Nanobody design against an RHS repeat protein from Lachnospiraceae

Target sequence (possibly a single domain of the protein): MSYIYDENGWLQEIKGELHSKGQTTEKVLRSYTYDTFGRLVKTVTTDYKKNDQTKTITYTYDNVGNRLKEDDGTTTTSYTYNGLDQLKTSTKKKELR

Starting nanobody, numbered sequentially along the chain: QVQLVESGGGLVQPGGSLRLSCAASGFTISEAVLYWVRQAPGKGPEWLSHMSPDGSDIKYTDSVKGRFTISRDNAKNTLYLQMNSLKPDDTAVYYCVALDLGERPGMYWGQGTQVTVSS

In silico complex, binder last:
Amino acid sequence: MSYIYDENGWLQEIKGELHSKGQTTEKVLRSYTYDTFGRLVKTVTTDYKKNDQTKTITYTYDNVGNRLKEDDGTTTTSYTYNGLDQLKTSTKKKELR
Amino acid sequence: QVQLVESGGGLVQPGGSLRLSCAASGFTISEAVLYWVRQAPGKGPEWLSHMSPDGSDIKYTDSVKGRFTISRDNAKNTLYLQMNSLKPDDTAVYYCVALDLGERPGMYWGQGTQVTVSS
């Protein structure tokens, strides 16, 4: 397991070893994307044991940095906050597709 | 429910020391990348230090290297920042941040603790 950080110290990638055809290669297991304020906005996870299937999660925030939504393409989790920026509710909503 | 709660901030004179604690719940700290970040008045967030999930990869920004030490206690699920030789420029709100590497990855911030270095 290798952890690759950007120039600002935030985790950019996780890499793992994949053993195939007598070779050992490093593959990206998960990547991380941040906005200009250093907030995590996207992760992409790749499962090399499941035909390189990927799972993408996106994150949105309010103007003060509270996380509003997480969306994995199937389920959206939404958050609300009180006047002191403390978590008040967390609601999961499954997409019907 | 992930929660990070910082403590140990306060008013200290230049040259003094403080130890910040960050109590984690809702995840295991050895399964996350752990960070200390500070935000001084009128400035953007400044990354100070990180620690890898197994604790083997520790880095510091140059301005705190040699003065601050990140550590943790896995049994207490708690992250620490030992701050020595404090300077007025270290005055800021200090946050612990966890990047959970589990099946549903997420980034979590504590509420922050104020550190004020003044004579």

All structures and outcomes described here were computed, and none was measured in an experiment.

Round 1 changed proline 53 to tyrosine in CDR2, which was predicted to compromise binding. The tyrosine lay against the target's Tyr3, as the proline had, so the larger ring found no new partner. Elsewhere the binder's Val97 lost contact with the target's Trp10. The starting design remained the running best.

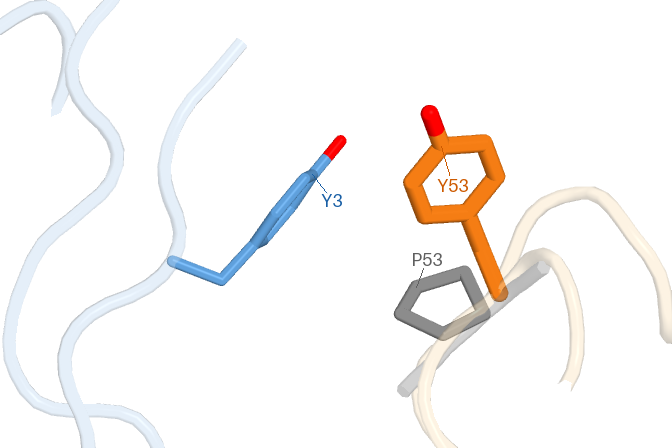
Proline 53 to tyrosine beside the target's Tyr3, with the old side chain in gray, the new one in orange and target residues in blue. Each close-up shows one of several predicted models, with close polar atoms joined by dashes; a bond that most other predictions lack is treated as absent in the text.

In round 2, histidine 50 to asparagine in CDR2, taken on its own, appeared binding-neutral in the model. Both side chains rested on the target's Tyr5 and hydrogen-bonded to the backbone of its Gly9, so the small amide seemed an adequate substitute for the ring. His50 was retained.

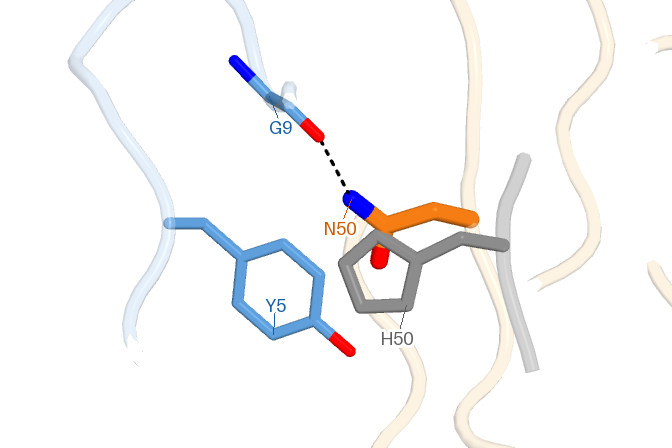
Histidine 50 to asparagine, with the target's Tyr5 and Gly9.

The round 3 binder, bearing valine 33 to isoleucine in CDR1 and methionine 107 to glutamine in CDR3, was predicted to engage the target far more tightly than the running best. Val33 had only grazed the target's Tyr5 and Leu11, whereas the longer isoleucine packed against both and against Tyr3. Met107 had lain against the target's Trp10, Tyr34, Arg39 and Leu40. Glutamine gave up the aromatic partners, stayed against Arg39 and Leu40, and hydrogen-bonded to the backbone of Gly38 and Leu40. The binder's Pro45 also reached the target's Phe37, and its Leu101 reached Tyr3.

Fuller hydrophobic packing and an amide suited to the backbone of a target loop could each have helped, but their shares could not be separated. Both changes were carried forward.

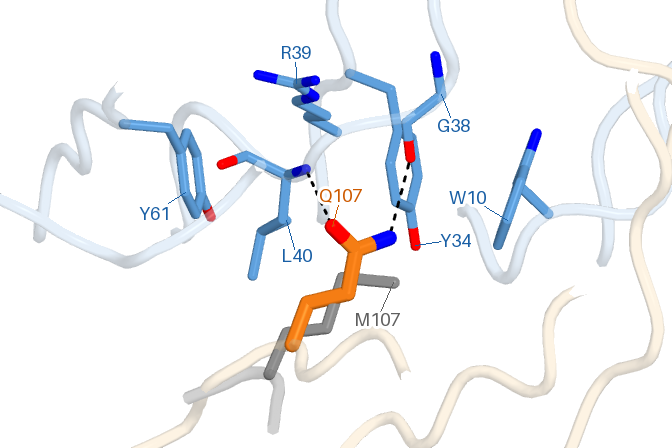
Methionine 107 to glutamine, with the target's Trp10, Tyr34, Gly38, Arg39 and Leu40.

Round 4 changed arginine 104 to tyrosine in CDR3, and the prediction was neutral. The arginine had formed salt bridges with the target's Glu70 and Asp72, but sat near the like charge of Lys55. The tyrosine only brushed Lys55, Ile57 and Asp72, and the binder's Ile33 slipped off Tyr3. Losing attraction and repulsion together may have evened out. The change was not kept.

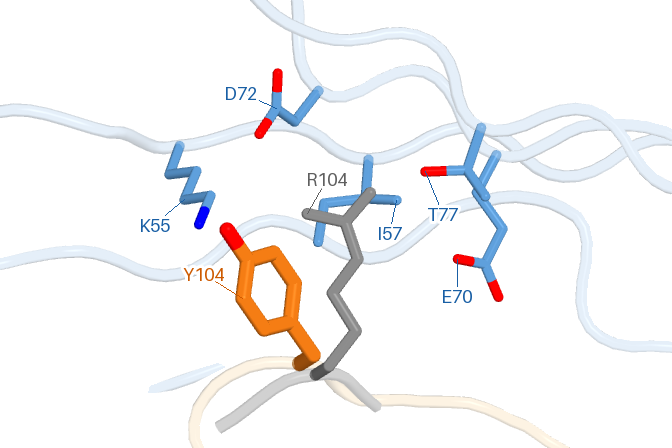
Arginine 104 to tyrosine, with the target's Lys55, Ile57, Glu70 and Asp72.

In round 5, aspartate 57 to valine in CDR2 and leucine 101 to isoleucine in CDR3, taken together, left predicted binding about the same. The binder's Asp57 had hardly reached the target's Tyr5, and valine made no lasting contact. Ile101 reproduced the leucine's packing on the target's Tyr3 and Ile14 and its backbone hydrogen bond to Arg30, as might be expected of an isomer. The binder's Trp109 gained contact with Arg39, while Ile33 left Tyr3. Neither change was adopted.

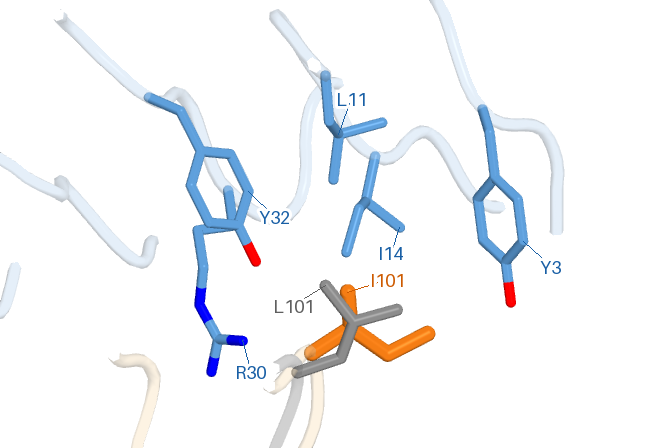
Leucine 101 to isoleucine, with the target's Tyr3, Ile14 and Arg30.

The round 6 binder, bearing arginine 104 to lysine, was expected to hold the target about as tightly as the running best. Lysine kept the salt bridge to the target's Glu70, lost the one to Asp72, and sat near Lys92 instead of Lys55. A positive charge here thus still met both opposite and like charges. The binder's Ile33 again left Tyr3, and Arg104 stayed.

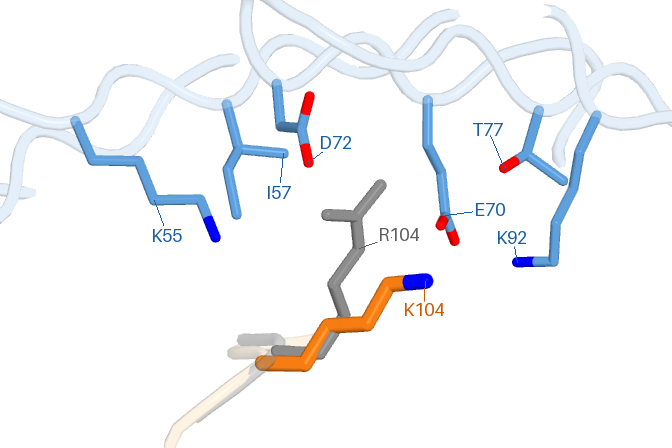
Arginine 104 to lysine, with the target's Lys55, Glu70, Asp72 and Lys92.

In round 7, histidine 50 to isoleucine came out neutral for predicted binding. Isoleucine packed against the target's Tyr5 and Gly9, but its side chain could not supply the histidine's hydrogen bond. The binder's Tyr35 bonded to the Gly9 backbone instead, and its Lys59 reached Tyr5, while Ile33 lost Tyr5 and Leu11. These exchanges may have cancelled, and the change was dropped.

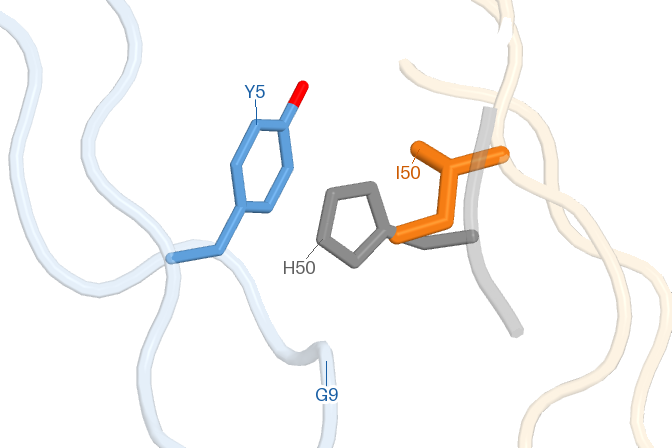
Histidine 50 to isoleucine, with the target's Tyr5 and Gly9.

Round 8 changed glycine 106 to methionine in CDR3, which on its own appeared to favor binding in the model. Glycine, having no side chain, had scarcely met the target's Leu40 and Tyr59. Methionine lay against the target's Arg67 and Glu70, and the binder's neighboring Gln107 gained a backbone hydrogen bond to Arg67, although Ile33 lost Tyr3. The flexible, nonpolar side chain probably covered unused surface, since charged residues also offer carbon chains to pack against. This design became the running best.

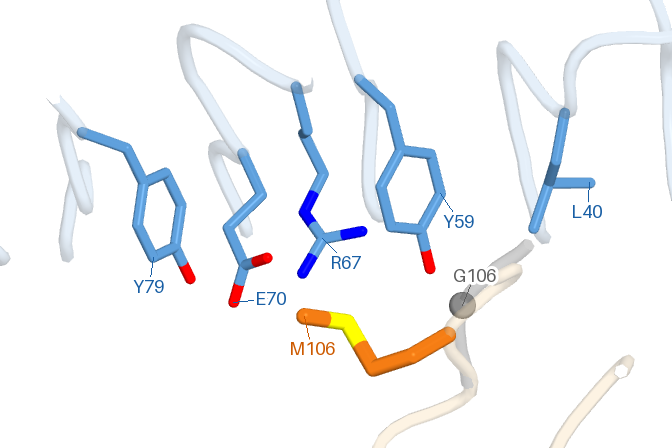
Glycine 106 to methionine, with the target's Leu40, Tyr59, Arg67 and Glu70.

The round 9 binder, bearing glutamate 103 to tyrosine in CDR3, matched the running best in predicted binding. Glutamate had made only glancing contact with the target's Arg30. Tyr103 hydrogen-bonded to that residue through its own backbone, but the ring found nothing to pack against. Glu103 was retained.

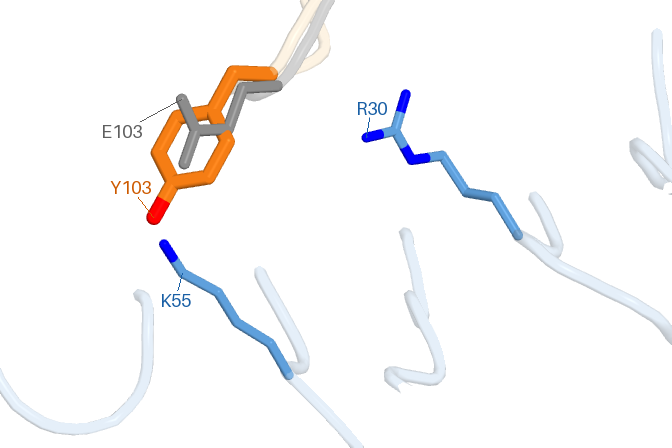
Glutamate 103 to tyrosine, with the target's Arg30 and Lys55.

In round 10, leucine 101 to tyrosine was predicted to compromise binding. Tyrosine preserved the packing on the target's Tyr3 and Ile14 and the backbone hydrogen bond to Arg30, and even added a hydrogen bond to Tyr3. The contacts therefore did not explain the loss. Leu101 stayed.

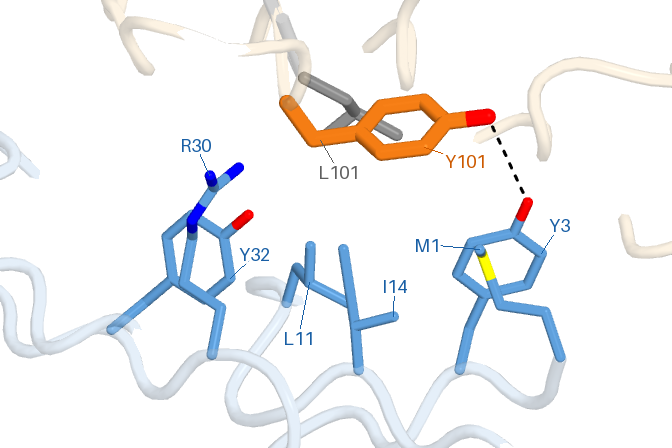
Leucine 101 to tyrosine, with the target's Tyr3, Ile14 and Arg30.

Round 11 combined proline 105 to phenylalanine and tyrosine 108 to arginine, both in CDR3, and the pair was predicted to disfavor binding strongly. Pro105 had nestled against the target's Arg30, Thr43 and Ile57, with a backbone hydrogen bond to Tyr59. Phenylalanine lost all of this and made only a backbone hydrogen bond to Arg67. Tyr108 had lightly touched Arg67, and arginine placed a like charge beside it.

The binder's Arg104 also moved away from Lys55 and lost its salt bridge to Glu70, and Gln1 left the target's Leu87. A displaced loop and charge repulsion were both plausible causes, and neither change was kept.

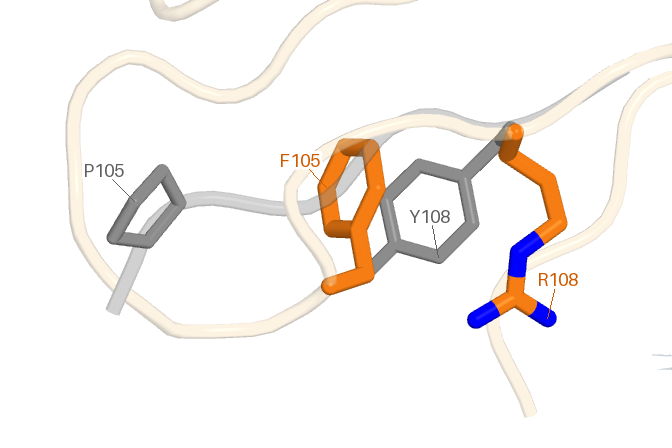
Proline 105 to phenylalanine and tyrosine 108 to arginine, with the old binder laid onto the new pose and no target residue near enough to draw.

The round 12 binder, bearing leucine 101 to phenylalanine, was expected to engage the target less tightly than the running best. The ring kept the target's Tyr3 and the backbone bond to Arg30 but exchanged Ile14 for Leu11, and the binder's Pro105 lost the target's Ile57. Together with the tyrosine result, this suggested that an aromatic ring fitted the site less well than leucine, which was retained.

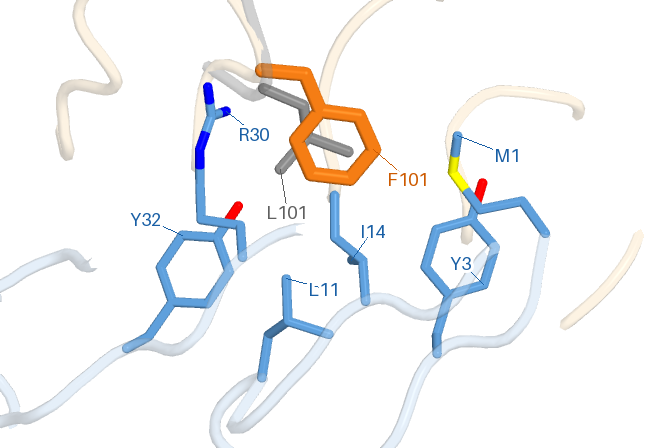
Leucine 101 to phenylalanine, with the target's Tyr3, Leu11, Ile14 and Arg30.

In round 13, glutamate 103 to glutamine was neutral in the prediction. Both residues merely skimmed the target's Arg30, so the negative charge had probably contributed little. The binder's Gln1 lost contact with Leu87 without evident cost. The running best was unchanged.

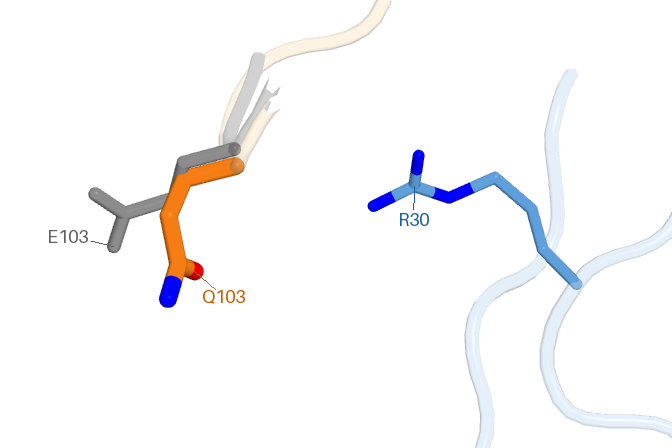
Glutamate 103 to glutamine, with the target's Arg30.

In round 14, leucine 101 to valine and tyrosine 108 to lysine, taken together, appeared to disfavor binding in the model. The shorter valine kept the target's Ile14 and the backbone bond to Arg30 but no longer reached Tyr3, which the binder's Ile33 touched instead. Lys108 lost the tyrosine's faint contact with Arg67. The binder's Arg104 lost its salt bridge to Asp72 and sat near Lys92 instead of Lys55, and Met106 came off Glu70. Either change could have unsettled CDR3, and both were discarded.

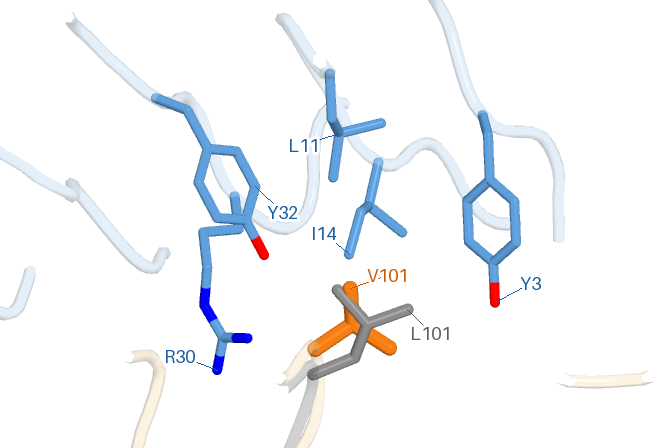
Leucine 101 to valine, with the target's Tyr3, Ile14 and Arg30.

The round 15 binder, bearing arginine 104 to tyrosine, was predicted to engage the target more tightly than the running best. The salt bridges to the target's Glu70 and Asp72 went, as did the like-charge pairing with Lys55. This time the ring packed against Ile57, Glu70 and Asp72, and the binder's Met106 gained contact with Tyr59. The same change had been neutral in round 4, when position 106 was still glycine, so the methionine probably helped the loop seat the ring. Tyr104 was carried forward.

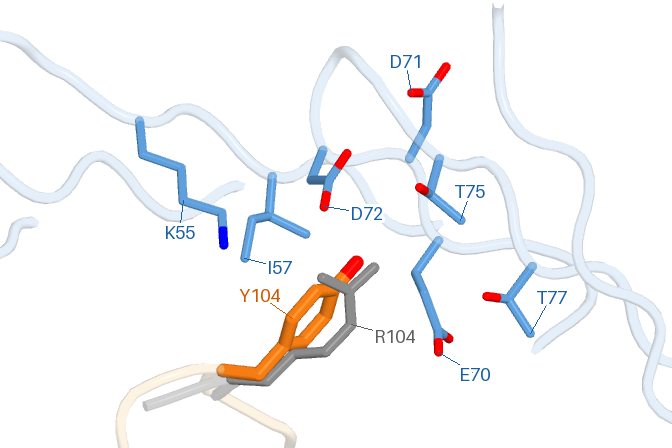
Arginine 104 to tyrosine, with the target's Lys55, Ile57, Glu70 and Asp72.

In round 16, proline 105 to valine was predicted to compromise binding severely. Valine kept the target's Arg30 and Thr43 and the backbone bond to Tyr59, but lost Ile57. Its neighbors in the binder loosened too: Tyr104 left Ile57 and Asp72, and Met106 left Tyr59. Proline's ring restricts the backbone and probably held this stretch in shape, which would also fit round 11. Pro105 stayed.

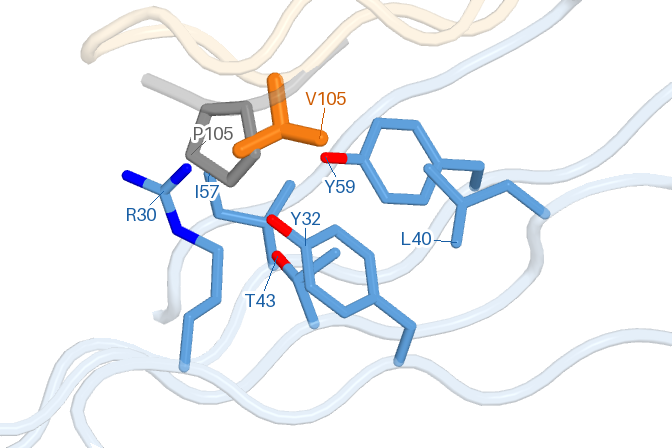
Proline 105 to valine, with the target's Arg30, Thr43, Ile57 and Tyr59.

Round 17 changed tyrosine 104 to serine, which on its own disfavored predicted binding. Serine made no stable contact where the ring had covered the target's Ile57, Glu70 and Asp72, and the binder's Ile33 lost Leu11. This suggested that the tyrosine contributed through its own packing, beyond simply removing a charge. Tyr104 was retained.

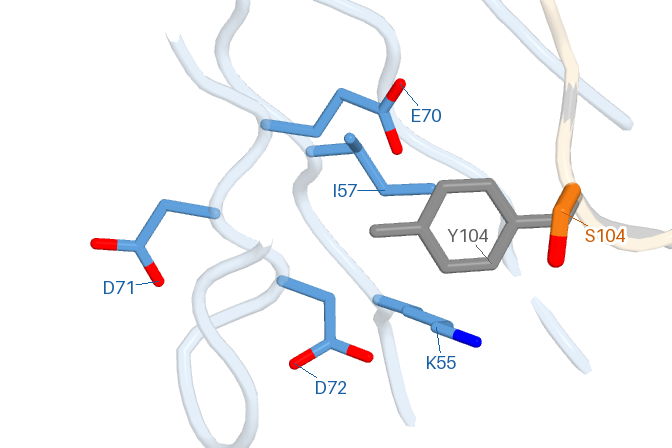
Tyrosine 104 to serine, with the target's Ile57, Glu70 and Asp72.

The round 18 binder, bearing aspartate 57 to histidine, was expected to bind about as tightly as the running best. The aspartate had only grazed the target's Tyr5, and histidine, like valine earlier, found no consistent partner. The position seemed peripheral to the interface, and Asp57 stayed.

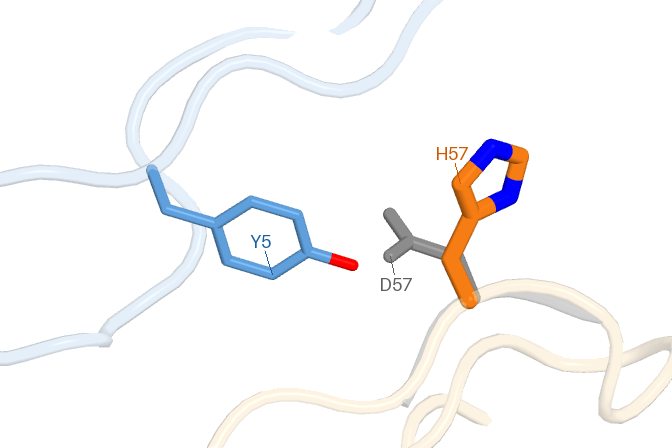
Aspartate 57 to histidine, with the target's Tyr5.

In round 19, glycine 102 to tryptophan in CDR3 was predicted to compromise binding. The backbone hydrogen bond to the target's Arg30 survived, but the large ring added no packing. The binder's Leu101 lost Ile14 and Met106 lost Tyr59, suggesting that the loop relied on glycine's small size or backbone freedom. The change was not kept.

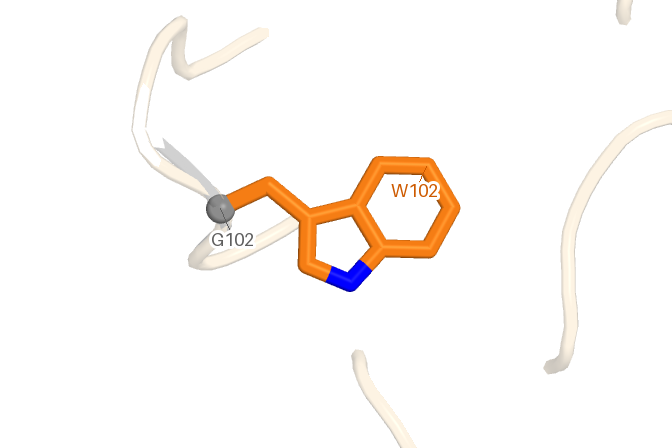
Glycine 102 to tryptophan, with no target residue close enough to be drawn.

The overall best was the round 15 design, which carried valine 33 to isoleucine, arginine 104 to tyrosine, glycine 106 to methionine and methionine 107 to glutamine. It was predicted to bind far better than the starting nanobody, and its interface was modelled with confidence.

Final sequence: QVQLVESGGGLVQPGGSLRLSCAASGFTISEAILYWVRQAPGKGPEWLSHMSPDGSDIKYTDSVKGRFTISRDNAKNTLYLQMNSLKPDDTAVYYCVALDLGEYPMQYWGQGTQVTVSS

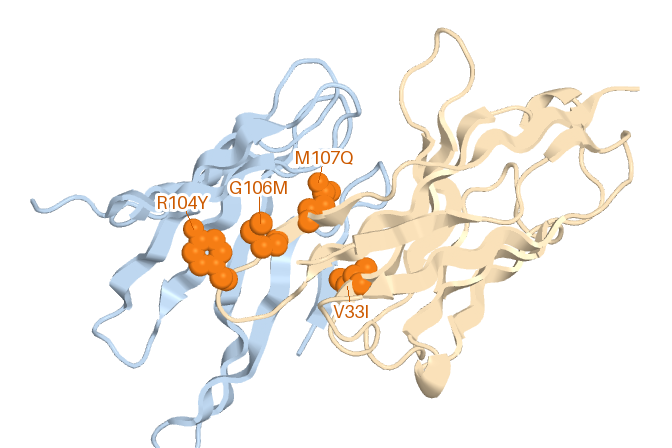
The whole final complex, with the target in pale blue, the binder in pale orange and the side chains that differ from the start as orange spheres.

The predictions favored a well-shaped CDR3 packed closely against this target. That meant leucine, or possibly isoleucine, at binder position 101 against the target's Tyr3 and Ile14, glycine at 102 with its backbone bonded to Arg30, and proline at 105 against Arg30, Thr43 and Ile57. Methionine at 106 covered Tyr59, Arg67 and Glu70, and with it present, tyrosine at 104 was preferred to arginine despite the lost salt bridges. Glutamine at 107, bonded to the backbone of Gly38 and Leu40, and isoleucine at 33, against Tyr5 and Leu11, were favored as a pair.

The binder's Tyr35, Val37, Val97 and Trp109 surrounded the target's Trp10, while its Pro45, Trp47, Ser52 and Leu99 added packing nearby, though none of these was varied. Positions 50, 57 and 103 tolerated the replacements tried, with no predicted gain. The predictions argued against tyrosine at 53, aromatic rings at 101, tryptophan at 102, serine at 104 and, most strongly, replacing Pro105. Valine at 101 and a positive charge at 108, near the target's Arg67, also merited caution, although each was tried only alongside another change.